# Design review: a nanobody against an Acereae protein

The target is an endonuclease/exonuclease/phosphatase domain-containing protein from Acereae.

Target sequence: MKTLVWNVRGFGNTRAFQVLLRLKQKHNPDLLFLVETKTDHVHMENVRVKLGFVSTLVVDSIERNGGLCLFWSSQVDINLFSFSQYHIDIQVSSHRDLLWRFTRFLWSSGGGSTASWIDIVTST

Starting nanobody, numbered sequentially along the chain: QVQLVESGGGLVQAGDSLRLACAASGITSSRYVLGWFRQAPGKEREYIARIYGRVYFLYYADSVKGRYTISRDNAKNTAYLQMNSLKPEDTANYYCAAGQQLTRLRRPSDYAYWGQGTQVTVSS

Nothing here was measured: the structures and all effects on binding are a model's predictions.

## CDR3 and the target strand around Asn79

The first variant puts glycine in place of the binder's Thr103, which rests against target Asn79 and Phe81. It comes out far behind the starting design, the initial reference, in the prediction. No reliable binding pose emerges, perhaps because glycine both removes those contacts and loosens the loop.

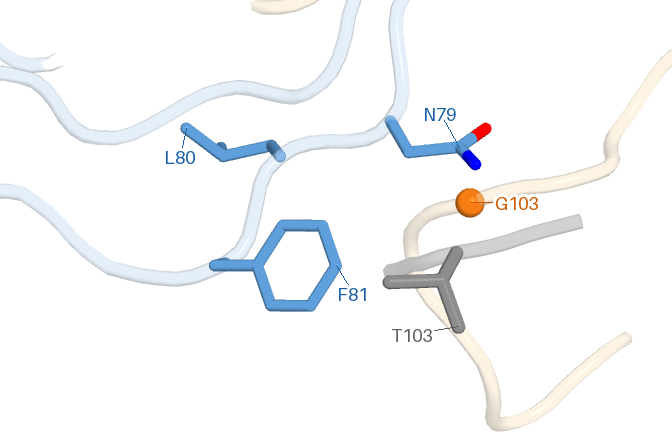
Glycine (orange) in place of Thr103 (gray), with target Asn79, Leu80 and Phe81 in blue. Only one of the repeated predictions is pictured each time, with dashes for its possible hydrogen bonds; only those that persist from model to model count as bonds in the text.

Tyrosine in place of Leu105 alters a CDR3 residue with no lasting target contact. This variant also falls far behind, and the model cannot place it with confidence. Lost contacts cannot explain that, though the ring may be too bulky here.

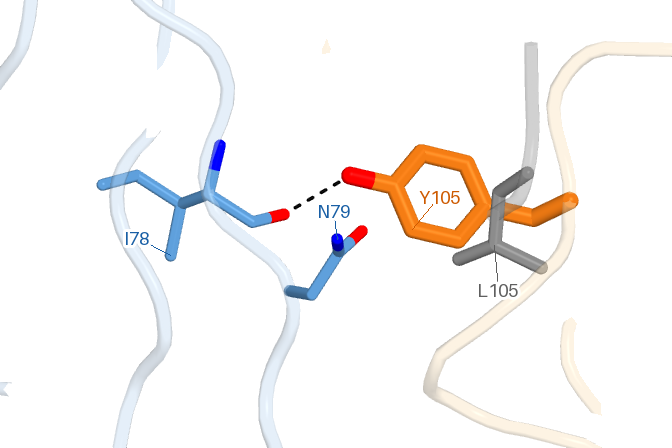
Tyrosine in place of Leu105, near target Ile78 and Asn79.

## CDR2 and the target strand around Thr56

Leucine goes in place of the binder's Phe57, which sits on a hydrophobic patch of target Leu57, Trp72 and Leu80. The prediction puts it far behind, without a dependable pose. Leucine is hydrophobic too, so shape probably matters at this patch.

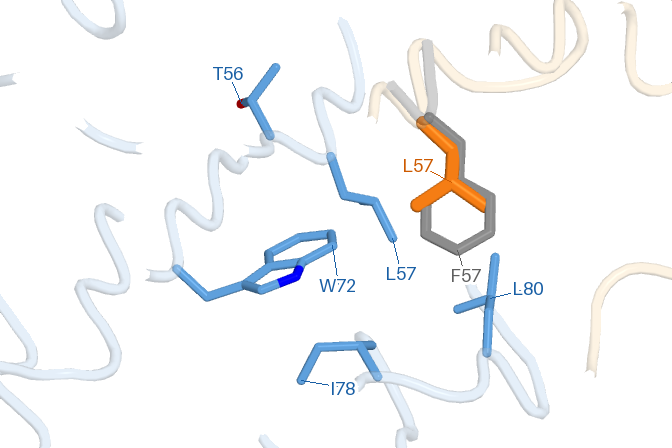
Leucine in place of Phe57, with target Leu57, Trp72 and Leu80.

The next variant combines valine in place of Tyr56, threonine in place of both Leu58 and Leu102, and tyrosine in place of Arg104. Tyr56 touches target His41, Glu45, Thr56 and Val58, hydrogen bonding to Glu45 and, backbone to backbone, to Val58. Leu58 and Leu102 pack and pair backbones with target Thr56 and Leu80 respectively, while Arg104's backbone bonds to target Asn79. The combination comes out far behind, with no settled pose. Losing Tyr56's ring is a plausible cause, but no change is isolated.

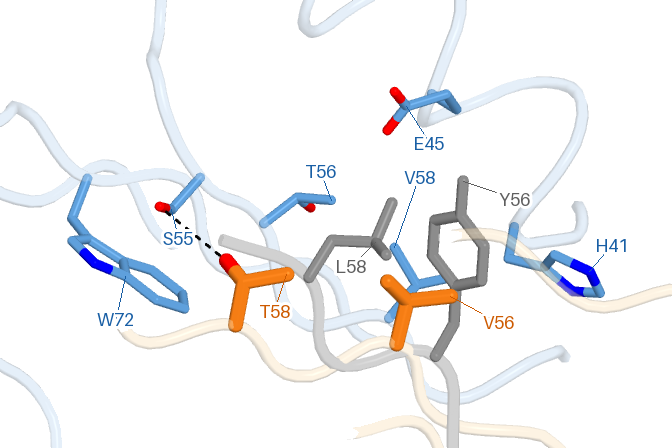
Valine in place of Tyr56 and threonine in place of Leu58, with target His41, Glu45, Thr56 and Val58.

Valine in place of Leu58, on its own, shortens the binder side chain lying against target Thr56. It comes out ahead in the prediction and becomes the reference. The backbone hydrogen bond to Thr56 survives, although the packing goes. Valine favors extended backbones and may steady the pairing of the strands.

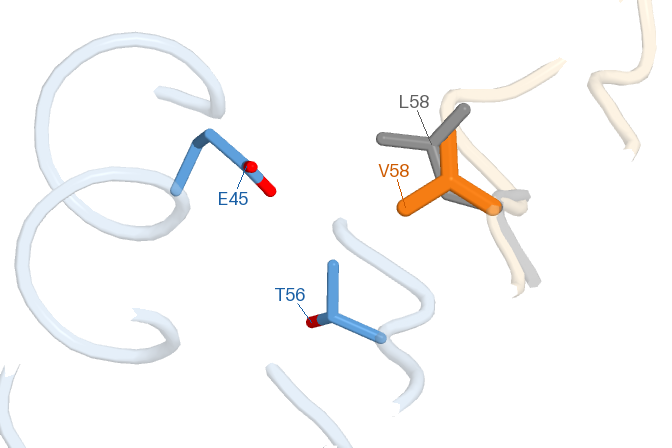
Valine in place of Leu58, beside target Glu45 and Thr56.

Tryptophan in place of both Arg54 and Phe57 comes with asparagine in place of Tyr56 and threonine in place of Leu102. In the reference, Arg54 grazes target Phe83, Tyr56 spans the target's helix and strand, Phe57 covers the hydrophobic patch, and Leu102 meets target Leu80. The variant lands far behind, and no convincing complex forms. Crowding at the patch or loss of the tyrosine could each contribute.

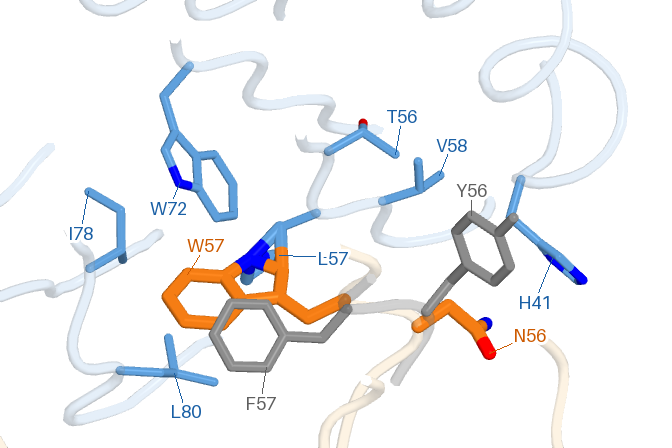
Tryptophan in place of Phe57 and asparagine in place of Tyr56, with target His41, Leu57, Val58 and Trp72.

## CDR1 and the margins of the interface

Alanine in place of Val33 trims a CDR1 residue that makes no steady contact with the target. The prediction places it behind the reference. Alanine makes no contact either, yet binder Leu102, Arg104 and Arg106 lose contacts with target Leu80, Asn79 and Asp77 respectively. Val33 may help support this version of CDR3.

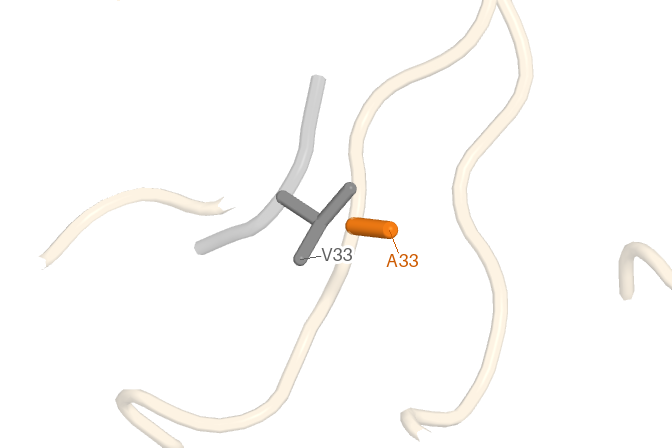
Alanine in place of Val33, with no target residue close enough to draw.

Another variant has alanine in place of both Ser29 and Pro108, asparagine in place of Thr103, and serine in place of Leu105. Only Thr103 consistently touches the target, at Asn79 and Phe81. The set comes out ahead, and all four changes carry forward.

Asn103 stays against target Asn79 and hydrogen bonds to the backbone of Leu80. Binder Tyr59 now meets target Ser55, and binder Tyr60 bonds to target Glu45 and rests on Val54. Binder Val55, Arg104 and Arg106 each give up a contact. The new amide may suit the exposed target backbone, but the credit belongs to the group.

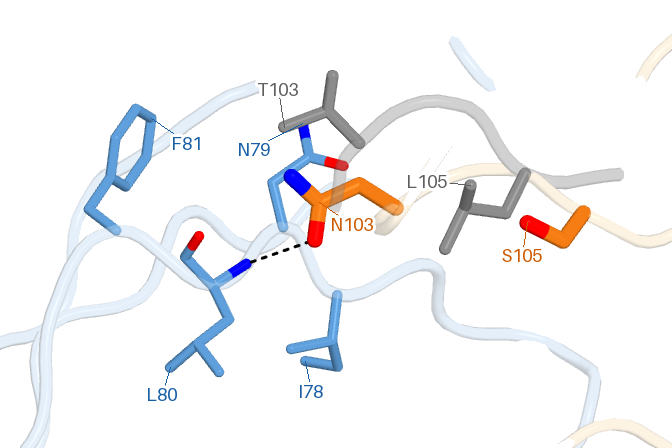
Asparagine in place of Thr103 and serine in place of Leu105, with target Ile78 through Phe81.

Serine in place of Gly53, glycine in place of Tyr59 and valine in place of Arg104 follow together. Tyr59 lies against target Ser55, while the other two have no stable contact. In the prediction this variant moves ahead, making it the reference.

Val104 settles on target Leu80, and Gly59 only brushes target Val54 and Ser55. Binder Val55 gains target Leu57 and Val59, and Arg106 bonds to the backbone of target Ser74. Tyr60's recently gained contacts and Asn103's hydrogen bond disappear. Added hydrophobic packing may outweigh those losses, though the changes are not tested separately.

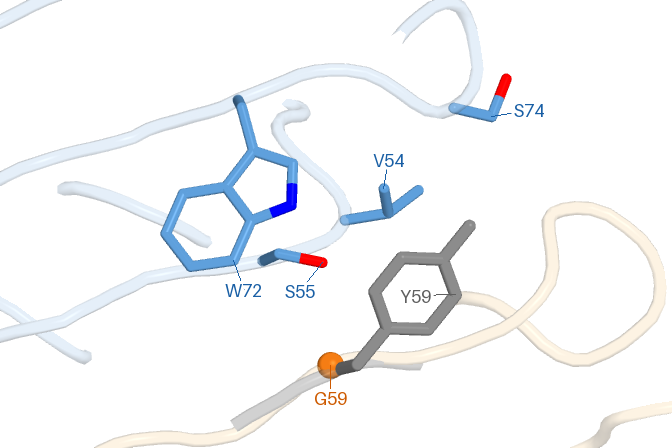
Glycine in place of Tyr59, with target Val54, Ser55, Trp72 and Ser74.

Alanine in place of Val33 returns, now with arginine in place of Val104 and aspartate in place of Ala112. Of these, only Val104 reaches the target, at Leu80. The result is about level, so the reference stays. Arg104 trades that packing for a backbone hydrogen bond to target Asn79, and the other two remain out of contact. Alanine's earlier cost may depend on context or be offset here.

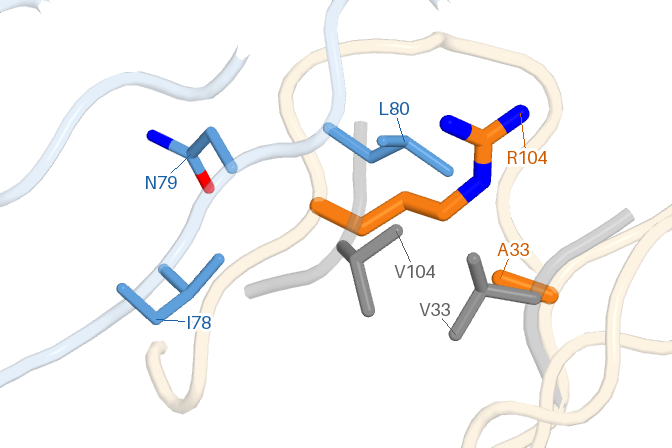
Arginine in place of Val104 and alanine in place of Val33, with target Ile78, Asn79 and Leu80.

## CDR2 and CDR3 across the target's sheet and helix

Methionine in place of Arg54 joins phenylalanine in place of the binder's Val58 and threonine in place of Ser105. Arg54 skims target Phe83, Val58 pairs backbones with target Thr56, and Ser105 lightly touches target Asp77 through Asn79. This variant comes out far behind in the prediction.

Phe58 keeps the backbone bond and presses on target Glu45, Arg48 and Thr56, while Thr105 meets target Asn79 and Met54 still skims Phe83. However, binder Tyr60 loses target Arg48, and binder Val55 loses target Val59. The ring may win its contacts by displacing more useful ones.

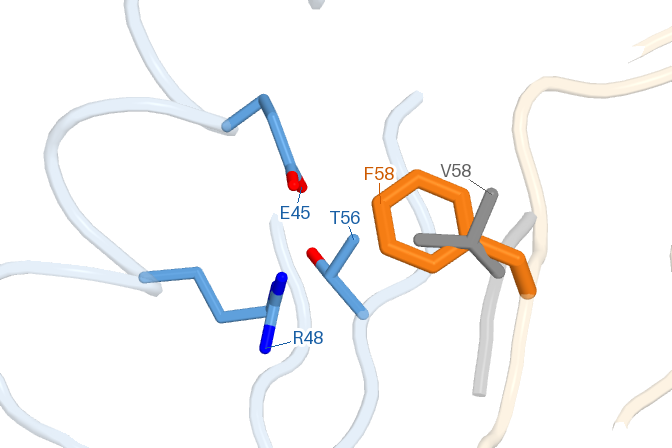
Phenylalanine in place of binder Val58, with target Glu45, Arg48 and Thr56.

Next, the binder takes glycine in place of Phe57, threonine in place of Val58, tyrosine in place of Gly59 and proline in place of Val104. On the target, Phe57 covers Leu57 and Trp72, Val58 pairs with Thr56, Gly59 brushes Val54 and Ser55, and Val104 meets Leu80. The prediction leaves this variant far behind and finds no trustworthy pose. Stripping a side chain from the hydrophobic patch and constraining CDR3 with proline are both plausible causes.

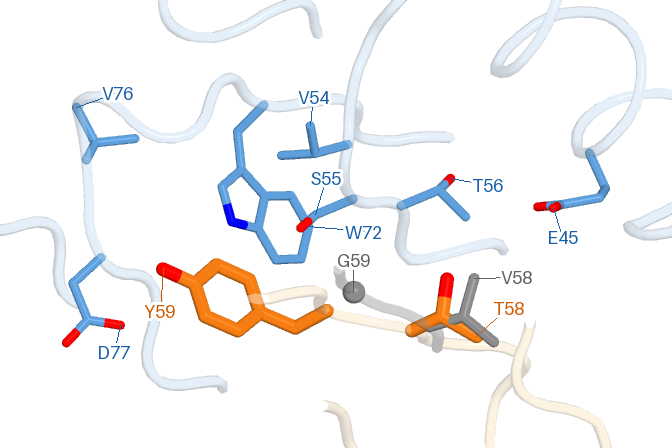
Threonine in place of binder Val58 and tyrosine in place of Gly59, with target Val54, Ser55, Thr56 and Trp72.

Glycine in place of Gln101 removes a CDR3 side chain with no persistent target contact. It comes out roughly even and is not kept. Glycine makes no contact either, suggesting that this side chain contributes little.

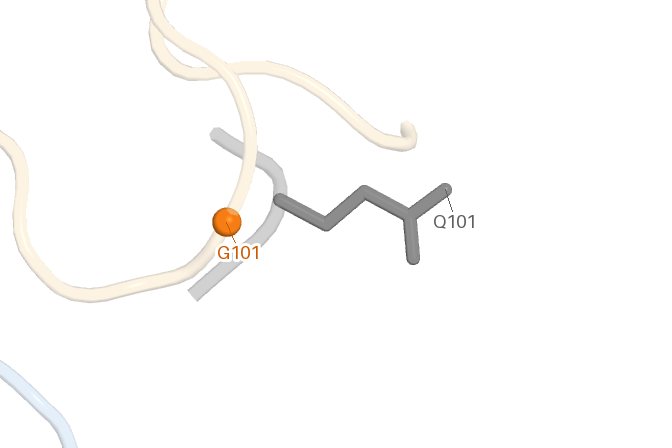
Glycine in place of Gln101, with no target residue near enough to show.

Asparagine in place of Tyr56 is now combined with threonine in place of binder Val58 and tyrosine in place of Val104. Tyr56 holds target His41, Glu45, Thr56 and Val58, and the two valines meet target Thr56 and Leu80 respectively. The variant finishes far behind.

Asn56 hydrogen bonds to target His41 and the Val58 backbone but loses Glu45 and Thr56. Thr58 and Tyr104 keep their predecessors' contacts, while binder Val55 loses target Val59 and Arg106 its bond to target Val76. The new hydrogen bonds may be a poor substitute for Tyr56's reach and surface.

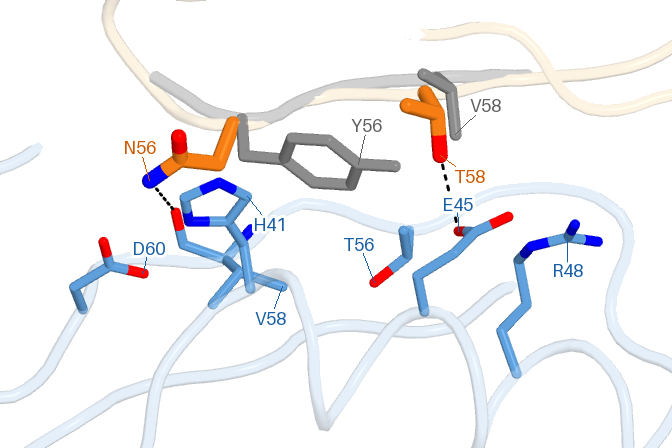
Asparagine in place of Tyr56 and threonine in place of binder Val58, with target His41, Glu45, Thr56 and Val58.

Isoleucine in place of both Phe57 and Val104 accompanies methionine in place of Leu102 and threonine in place of Ser105. Phe57 rests on target Leu57 and Trp72, Leu102 and Val104 share target Leu80, and Ser105 grazes target Asp77 through Asn79. The prediction is about level, leaving the reference unchanged.

Ile57 keeps only target Leu57, but Ile104 reaches target Trp72 and Ile78. Met102 packs and pairs backbones with target Leu80, and binder Arg50 gains a bond to target Ser55. CDR3 may be covering what the smaller residue at 57 exposes, help that leucine there did not have.

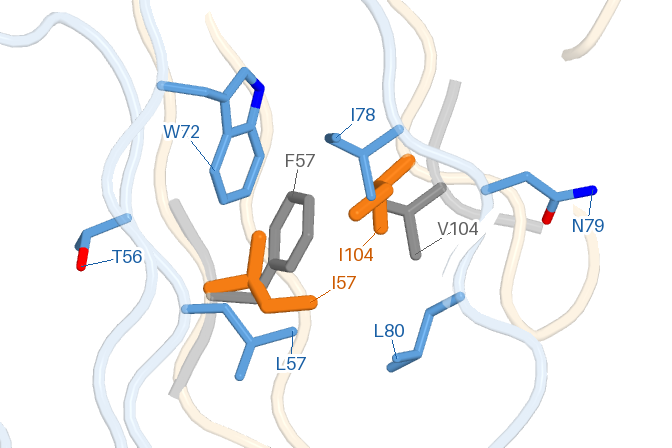
Isoleucine in place of Phe57 and Val104, with target Leu57, Trp72, Ile78 and Leu80.

Within CDR2, arginine goes in place of Tyr52, methionine in place of Val55 and serine in place of Tyr56. Tyr52 just reaches target Leu80, Val55 lies on target Leu57, Val59 and Phe83, and Tyr56 bridges helix and strand. Together they come out far behind in the prediction.

Arg52 has no steady contact, Met55 shifts to target Leu80 and Phe83 while pairing backbones with target Val58, and Ser56 holds only target His41. Once more a short residue at 56 misses target Glu45, which probably contributes.

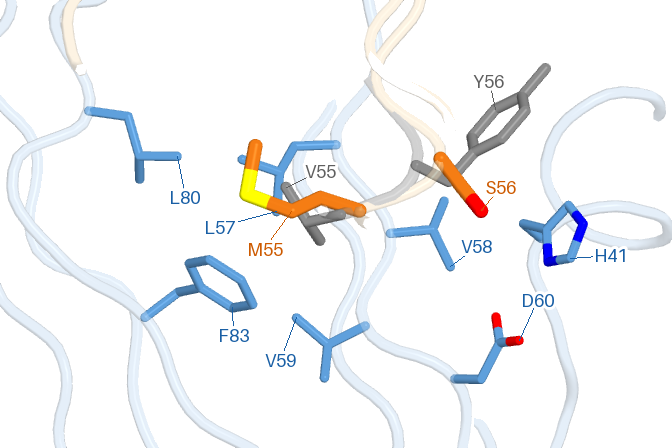
Serine in place of Tyr56 and methionine in place of Val55, with target His41, Val58, Leu80 and Phe83.

## The whole interface

The best design is the reference that introduced Ser53, Gly59 and Val104, and it also carries Ala29, Val58, Asn103, Ser105 and Ala108. It comes out far ahead of the start in the prediction, with a confidently modelled interface.

Final sequence: QVQLVESGGGLVQAGDSLRLACAASGITASRYVLGWFRQAPGKEREYIARIYSRVYFVGYADSVKGRYTISRDNAKNTAYLQMNSLKPEDTANYYCAAGQQLNVSRRASDYAYWGQGTQVTVSS

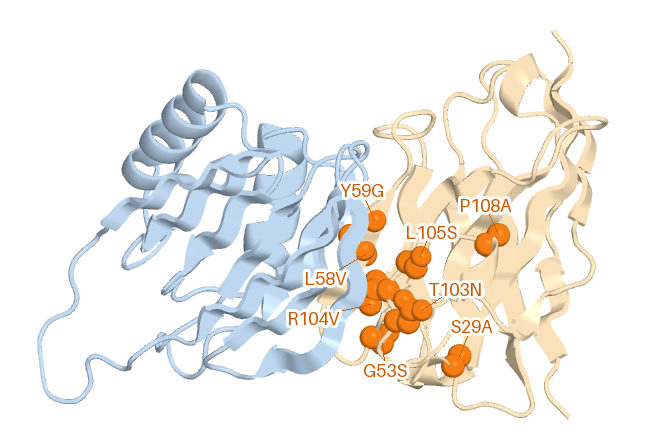
The final complex, with the target pale blue, the binder pale orange and the changed side chains as orange spheres.

The predictions favor a binder whose positions 56, 58 and 60 pair backbones with target Val58, Thr56 and Val54. Along that stretch they favor valine at 55, a tyrosine at 56 that reaches target Glu45, and a compact valine at 58. Phenylalanine at 57 suits target Leu57 and Trp72, with isoleucine tolerated alongside CDR3 changes. Framework Tyr60, Asp62 and Lys65, never varied, meet target Arg48, Ser74 and Val54 respectively.

In CDR3, the predictions favor hydrophobic residues at 102 and 104 near target Leu80, asparagine or threonine at 103, and a small residue at 105, with Arg106 retained beside target Asp77. As single changes, they disfavor glycine at 103, tyrosine at 105, leucine at 57 and, less strongly, alanine at 33. Shortening Tyr56 or adding a ring at 58 also looks unfavorable, although that evidence comes only from combined changes.